A tryptophan sits second from the end of the target chain, flanked by a phenylalanine and a tyrosine. This aromatic tail, together with nearby helices rich in lysine and arginine, forms the site in question on the sugar-specific transcriptional regulator TrmB from Desulfallaceae (the sequence may be just one domain of it).

Target sequence: MGGVRKYKEDYIPVSGKPNRSQKSSAKEAILKLLALKKHTETDIAEHFGLPGQLVNELIKDMEKTGRVSREKGTSYIILNNDVFWY

Starting design, a 93-residue minibinder: SRRELERTARRFRASGNPDLRALGRAADRFLRTGRTRPALDVLERFYEKLVARNPKTKGGLEEIRAAFTASPSRARDVVSDNFFDIADAAFPH

Folding the sequences together gives this model.
């Protein structure tokens, strides 16, 4: 077998500017990743093969609605499990 | 897109949560009239309730309040983006 393939199964193909459906899907994938453990934005971008600017935008959107937060004193993003929408 | 916002408004109107239904009516009015001020009023009230439950959402309230004095183009973007962002949070897969 050749070298290590680090981005095959979780790669999210986004060419150009993503539409709303692609953004929503990327948000859900990021939340599933964060459910396993905290990650930095750089970790998230590398894991999915997404531009860092897009990841930053998606994290800000989810932070605004309480789905994630930034760990104080670090660059880690953490999942907020206690958001109630009812 | 207009079609995407129409779908989003339907999801809000179908919700059992009256605060989300109010967002659906606001999105419908925004689609019908193009007026940002009534939509911003409803979004502000929604975010005030959200912040009361989860202070980490204060950034959303601040964005809505800033939009009241923004350019018309910016205010329209803030309105539509927030309907979409709230729907993403309220209706996950």
């Amino acid at each position: 077998m050749g070298g290590v393939r680090k981005y095959k199964e979780d790669y999210i193909p986004v060419s150009g500017k993503p539409n709303r459906s692609q953004k929503s899907s990327a948000k859900e994938a990021i939340l599933k990743l964060l459910a396993l453990k905290k990650h930095t934005e750089t970790d998230i971008a590398e894991h999915f093969g997404l531009p860092g600017q897009l990841v930053n935008e998606l994290i800000k959107d989810m932070e605004k609605t309480g789905r994630v937060s930034r760990e104080k004193g670090t660059s880690y993003i953490i999942l907020n499990n206690d958001v109630f929408w009812y | 897109s207009r079609r995407e916002l129409e779908r989003t408004a339907r999801r809000f109107r179908a919700s059992g949560n009256p605060d989300l239904r109010a967002l659906g009516r606001a999105a419908d009015r925004f689609l019908r009239t193009g007026r940002t001020r009534p939509a911003l009023d409803v979004l502000e009230r929604f975010y005030e309730k959200l912040v009361a439950r989860n202070p980490k959402t204060k950034g959303g309230l601040e964005e809505i309040r800033a939009a009241f004095t923004a350019s018309p183009s910016r205010a329209r973007d803030v309105v539509s983006d927030n309907f979409f962002d709230i729907a993403d949070a309220a209706f996950p897969h």

All structures and binding outcomes here are computed, not measured.

At the start, the binder's Phe46, Leu50, Ile86, Ala89 and Ala90 gather around the target's Trp85. Binder helix 5 also presents Asp85 and Asp88 to a charged patch that includes the target's Lys27 and Lys64. Each trial modifies the current lead, meaning the best design so far, and substitutions always refer to the binder.

## Trial 1: positions 50 and 56

With Leu50→Glu and Lys56→Ile, predicted binding comes out far weaker than for the starting design. Leu50, in helix 3, lies against the target's Trp85, and the loop residue Lys56 touches the target's Ser69. The variant cannot be placed reliably on the target. Putting a carboxylate where leucine covered an indole ring is a plausible cost, but the two substitutions cannot be separated.

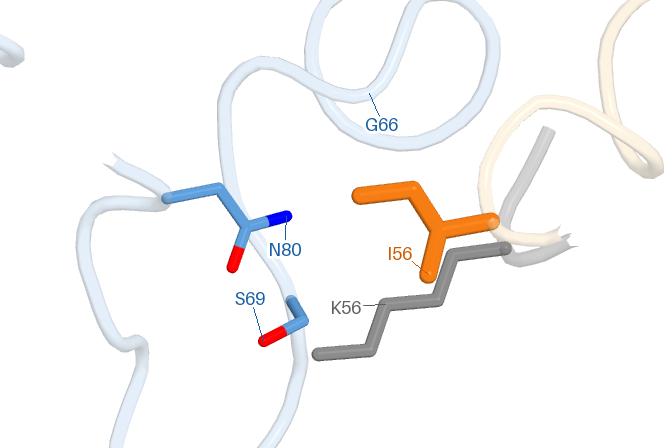
Lys56→Ile near the target's Gly66, Ser69 and Asn80, with the old side chain gray, the new one orange and target residues blue. Dashes in these pictures mark polar contacts in a single prediction; only those that persist from model to model count as bonds in the text.

## Trial 2: positions 85 and 89

Asp85→Tyr with Ala89→Asp probably impairs binding. In helix 5, Asp85 forms salt bridges with the target's Lys27 and Lys64, while Ala89 nestles against the target's Arg67 and Trp85. No dependable bound arrangement emerges for the variant. Tyrosine may be too bulky for the charged patch, or aspartate too polar beside the tryptophan. The starting design stays the current lead.

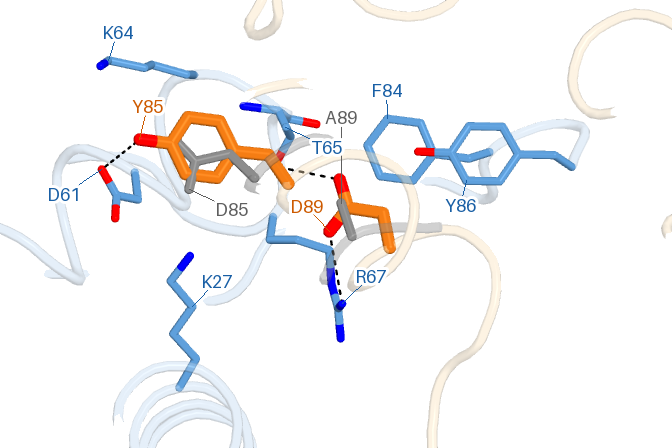
Asp85→Tyr and Ala89→Asp among the target's Lys27, Asp61, Lys64, Thr65 and Arg67.

## Trial 3: positions 60 and 77

For Gly60→Pro with Asp77→Glu, predicted affinity falls far below that of the current lead. Gly60, in helix 4, only grazes the target's Lys64, and Asp77, in helix 5, has no lasting target contact. The variant's placement is uncertain, and lost side-chain contacts hardly explain that. Proline lacks an amide hydrogen and restricts the backbone, so it may distort helix 4.

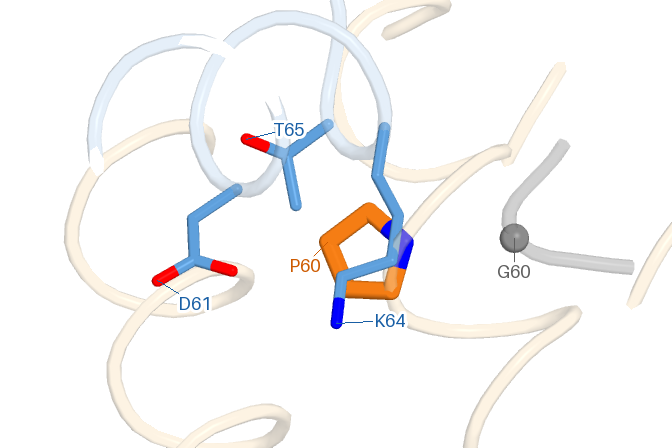
Gly60→Pro, with the variant laid onto the earlier design's pose, near the target's Asp61, Lys64 and Thr65.

## Trial 4: position 81

Following Asp81→Glu, the complex is predicted to be about equally stable. Asp81, in helix 5, has no consistent partner, whereas the longer glutamate reaches the target's Arg20 and forms a salt bridge. Meanwhile, binder Asp88 loses its packing against the target's Ser24. That loss, or competition from water, may cancel the new ion pair. The substitution is not kept.

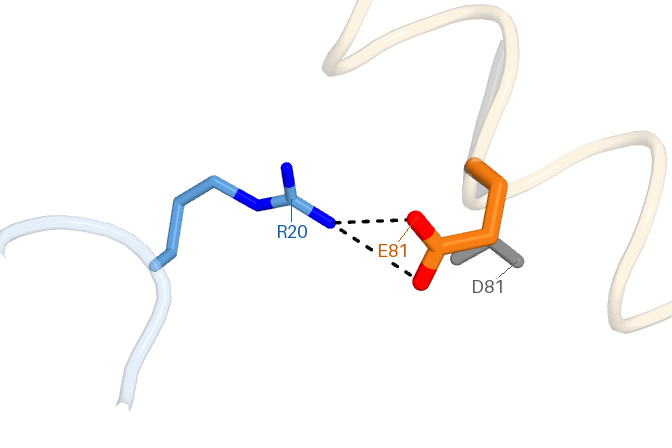
Asp81→Glu beside the target's Arg20.

## Trial 5: positions 17 and 85

With Asn17→Ile and Asp85→Asn, modelled binding comes out stronger than for the current lead. Loop position 17 touches the target's Tyr86 both before and after. Asp85 pairs with the target's Lys27 and Lys64, but also sits close to the like-charged target Asp61. Asparagine gives up the salt bridges, hydrogen-bonds to Lys27 and still rests against Asp61, presumably without the repulsion.

Elsewhere, binder Lys56 gains contact with the target's Asn80 and a salt bridge to its Asp82. Neither substitution can take sole credit, and both carry forward in the new lead.

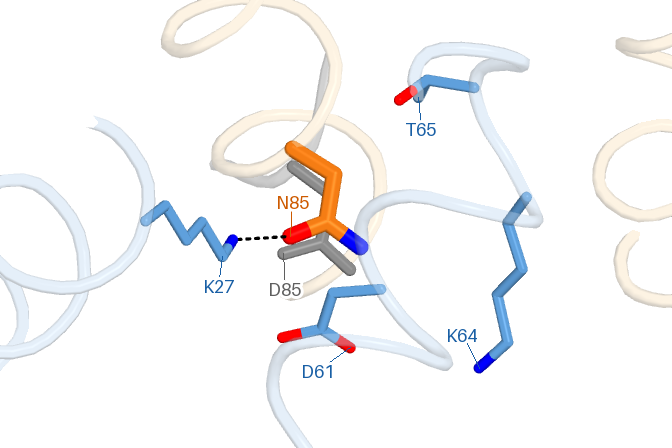
Asp85→Asn among the target's Lys27, Asp61, Lys64 and Thr65.

## Trial 6: position 17

Ile17→Val probably makes little difference to binding. Both branched side chains lean on the target's Tyr86, so isoleucine's extra carbon seems to contribute little. The current lead keeps Ile17.

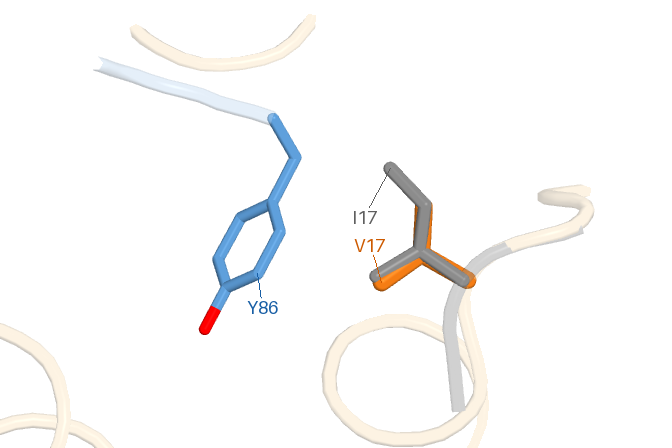
Ile17→Val next to the target's Tyr86.

## Trial 7: positions 4 and 89

The affinity prediction for Glu4→Arg with Ala89→Tyr is a steep decline from the current lead. Glu4, in helix 1, lies against the target's Arg20, and Ala89 against the target's Arg67. The variant has no convincing docked position. Either substitution could be responsible: one brings positive charge up to an arginine, and the other puts a large ring where a methyl group fitted.

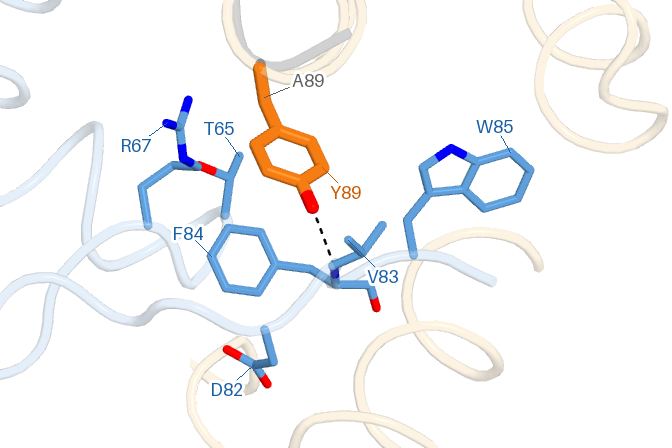
Ala89→Tyr near the target's Thr65, Arg67, Phe84 and Trp85.

## Trial 8: positions 84 and 90

Following Phe84→Tyr and Ala90→Ile, computed stability of the complex is essentially unchanged. Both residues are in helix 5. Either ring at binder position 84 rests against the target's Arg20. Ala90 only brushes the target's Tyr86 in the current lead, while isoleucine reaches the target's Trp85. A backbone hydrogen bond with the target's Arg67 also shifts from binder Asp88 to Ala89. The extra bulk appears tolerated without paying off, and neither substitution is kept.

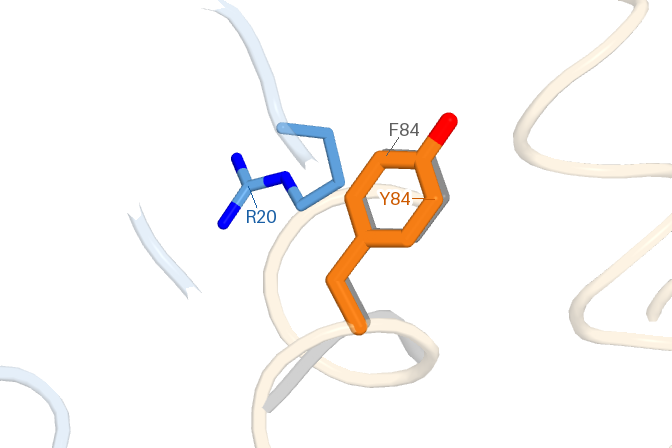
Phe84→Tyr beside the target's Arg20.

## Trial 9: positions 4 and 56

With Glu4→Gln and Lys56→Arg, predicted binding comes out weaker than for the current lead. Gln4 still touches the target's Arg20, but no longer offers an opposite charge. Arg56 retains the salt bridge to the target's Asp82 and loses lysine's hydrogen bond and packing with the target's Asn80. Backbone hydrogen bonds from binder Gly60 to target Lys64 and binder Asp88 to target Arg67 also disappear. These conservative substitutions seem to loosen the wider interface.

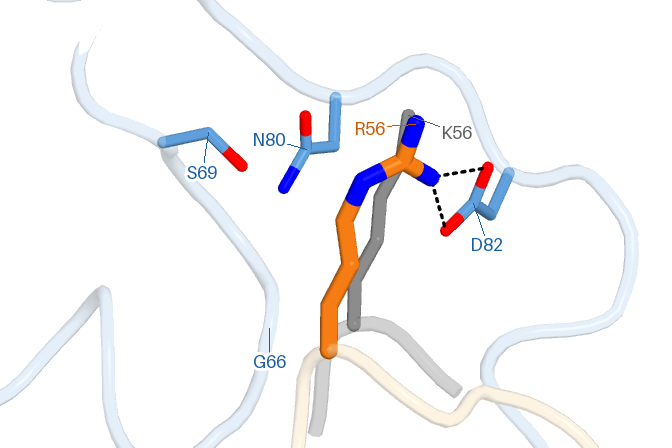
Lys56→Arg near the target's Gly66, Ser69, Asn80 and Asp82.

## Trial 10: positions 88 and 89

Asp88→Tyr with Ala89→Ile probably impairs binding severely. Asp88 forms salt bridges with the target's Arg20 and Lys27, a hydrogen bond to its Ser24 and a backbone hydrogen bond with its Arg67, which Ala89 also touches. The variant yields no trustworthy complex. Removing that carboxylate while enlarging both residues likely spoils the fit of helix 5.

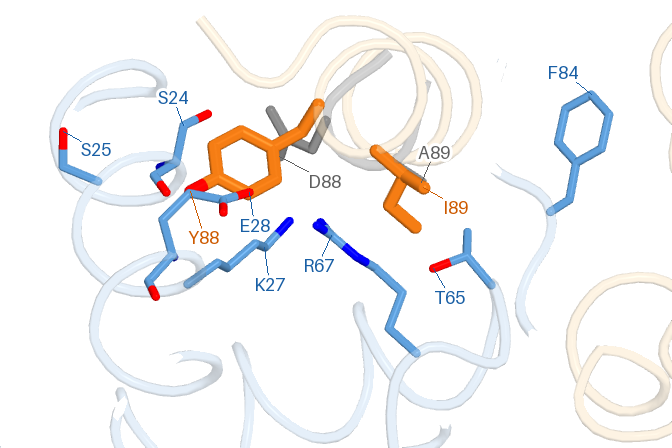
Asp88→Tyr and Ala89→Ile, with the variant laid onto the earlier design's pose, near the target's Ser24, Lys27, Glu28, Thr65 and Arg67.

## Trial 11: positions 88 and 91

For Asp88→Glu with Phe91→Tyr, expected affinity drops below that of the current lead. Glu88 keeps the links to the target's Lys27 and Arg67 but loses those to its Arg20 and Ser24, and Arg20 pairs with binder Glu4 instead. Phe91, in the terminal loop, skims the target's Tyr86, whereas Tyr91 finds no regular partner. The lost contacts suggest that length matters as well as charge at position 88, although Tyr91 may contribute.

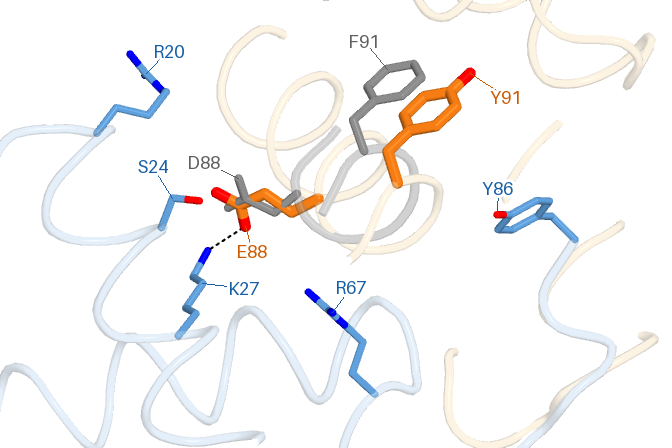
Asp88→Glu and Phe91→Tyr with the target's Arg20, Ser24, Lys27, Arg67 and Tyr86.

## Trial 12: position 57

Following Thr57→Leu, the modelled complex is less stable. The loop residue Thr57 touches the target's Thr65. Leucine keeps that contact and adds the target's Trp85, while binder Asp19 and Leu50 gain contact with the target's Tyr86. These additions do not explain the decline. Threonine may simply suit the loop's shape better.

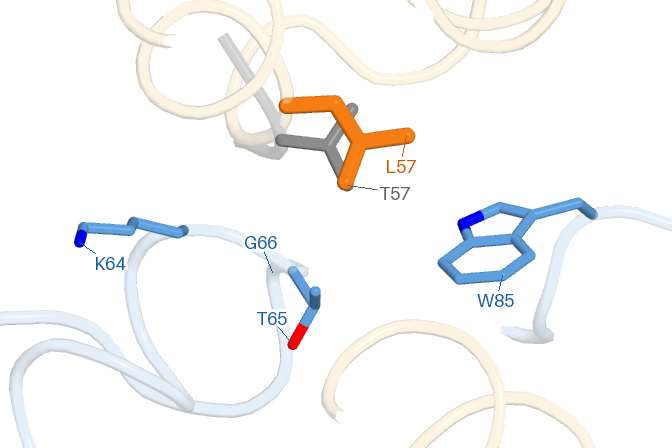
Thr57→Leu among the target's Lys64, Thr65, Gly66 and Trp85.

## Trial 13: positions 17 and 57

With Ile17→Leu and Thr57→Asn, computed binding comes out weaker than for the current lead. Leu17 still meets the target's Tyr86. Asn57 trades contact with the target's Thr65 for a hydrogen bond to the backbone of its Gly66. Nearby, binder Asn54 leaves the target's Val83 and binder Lys56 loses packing with its Asn80. Together with the previous trial, this suggests the loop prefers threonine, though Leu17 could share the blame.

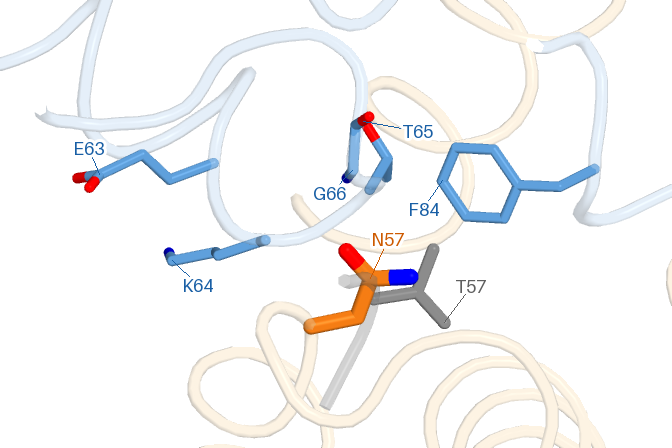
Thr57→Asn near the target's Lys64, Thr65, Gly66 and Phe84.

## Trial 14: positions 20 and 88

Leu20→Val with Asp88→Ser probably weakens binding a great deal. In helix 2, Leu20 reaches the target's Tyr86, and the shorter valine does not. Ser88 makes only glancing contact with the target's Ser24 and Lys27, leaving none of aspartate's salt bridges. Binder Lys56 also swaps the target's Asp82 for its Ser69. Every replacement of Asp88 has accompanied a predicted decline, though always alongside another substitution.

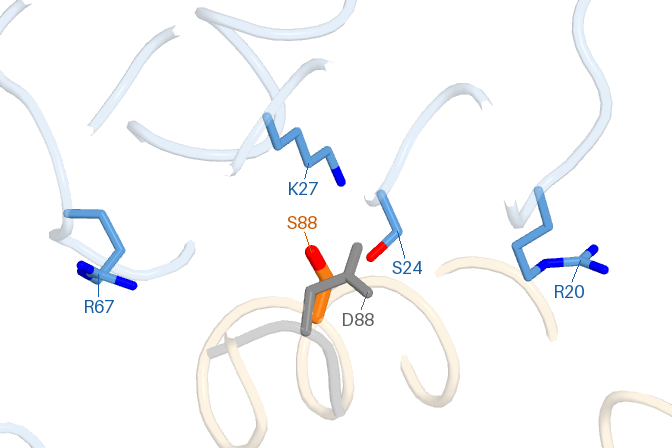
Asp88→Ser facing the target's Arg20, Ser24, Lys27 and Arg67.

## Trial 15: positions 54 and 58

The predicted affinity with Asn54→Tyr and Lys58→Ser is an improvement over the current lead. In the loop after helix 3, Tyr54 preserves asparagine's contact with the target's Val83 and adds a hydrogen bond to the backbone of the target's Phe84. Neither residue at position 58 holds a target contact.

Binder Asn85 also gains a hydrogen bond to the backbone of the target's Asp61, although binder Gly60 loses its bond with the target's Lys64. Tyrosine's mix of packing surface and hydrogen bonding plausibly suits the tail, but serine may help by reshaping the loop. Both carry forward.

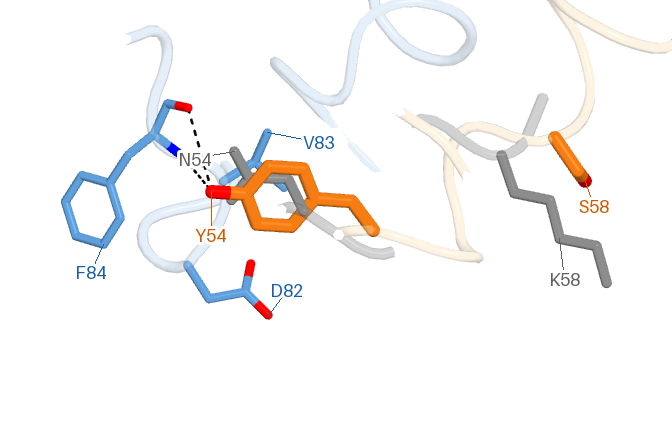
Asn54→Tyr beside the target's Asp82, Val83 and Phe84.

## Trial 16: positions 42 and 77

Following Val42→Ala and Asp77→Glu, the complex is predicted to be more stable. Neither position, in helices 3 and 5 respectively, engages the target before or after, so the effect is presumably indirect. Binder Tyr47 gains contact with the target's Lys64, binder Ser58 forms a backbone-to-backbone hydrogen bond with it, and binder Thr57 leaves the target's Thr65. Both substitutions are kept. Glu77's presence here makes proline the likelier culprit in trial 3.

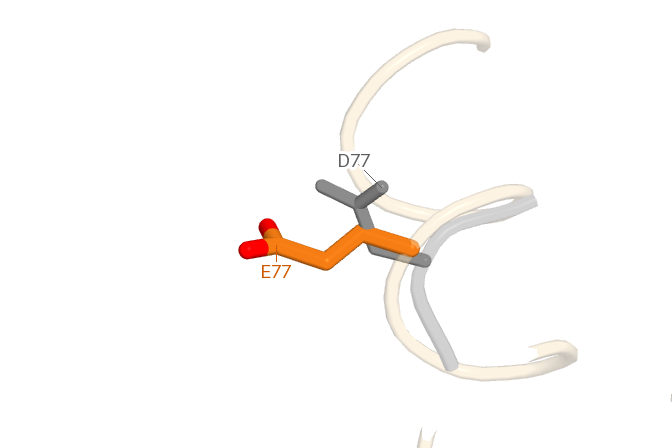
Asp77→Glu, with no target residue close enough to be drawn.

## Trial 17: position 17

With Ile17→Asn, predicted binding comes out stronger than for the current lead. Isoleucine rests against the target's Tyr86, whereas asparagine now hydrogen-bonds to the backbone of the target's Trp85. That bond may outweigh both the lost packing and the lost salt bridge between binder Lys56 and target Asp82. The substitution is kept. It restores the starting residue, which suggests that Asp85→Asn drove trial 5, although the surroundings have since changed.

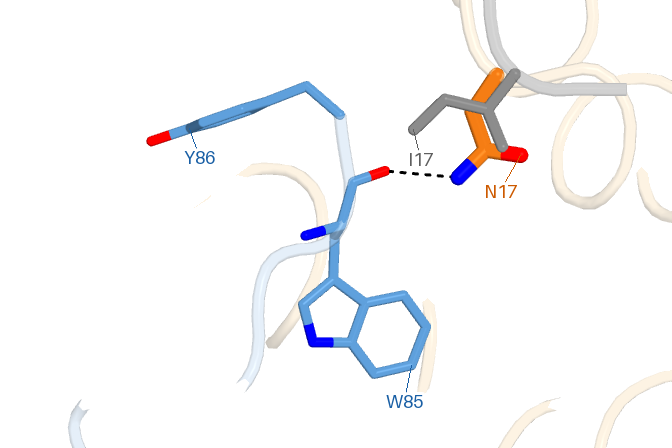
Ile17→Asn beside the target's Trp85 and Tyr86.

## The resulting design

The best design overall comes from trial 17. It differs from the start by Val42→Ala, Asn54→Tyr, Lys58→Ser, Asp77→Glu and Asp85→Asn, and is predicted to bind far better, with a confidently modelled interface.

Final sequence: SRRELERTARRFRASGNPDLRALGRAADRFLRTGRTRPALDALERFYEKLVARYPKTSGGLEEIRAAFTASPSRAREVVSDNFFNIADAAFPH

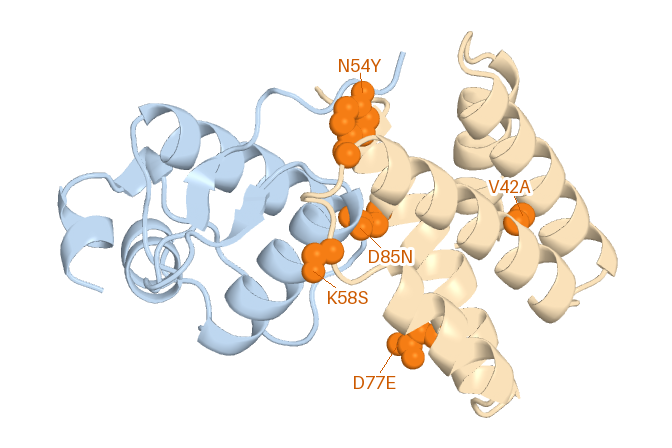
The whole final complex, with the target pale blue, the binder pale orange and side chains that differ from the start as orange spheres.

## What this target wants

The predictions favor a nonpolar cradle for the target's Trp85, made of binder Leu20, Phe46, Leu50, Ile86, Ala89 and Ala90. Around it, they favor hydrogen bonds to the target's backbone: binder Asn17 and Tyr54 engage the aromatic tail, and the main chain of binder Ser58 meets the target's Glu63 and Lys64.

On the charged patch, they favor a short carboxylate at binder position 88, reaching the target's Arg20, Ser24 and Lys27. Binder position 85 appears better as a neutral amide, which can bond to Lys27 without repelling the target's Asp61. Binder Glu4 and an aromatic ring at binder position 84 accompany Arg20.

The predictions argue against leucine at binder position 57. With less certainty, because the substitutions came in pairs, they also discourage asparagine there, replacing Asp88, bulk or charge at 89, charge at 50, arginine at 4 and proline at 60. Extra contacts alone do not guarantee better predicted binding, and residues away from the interface can still matter.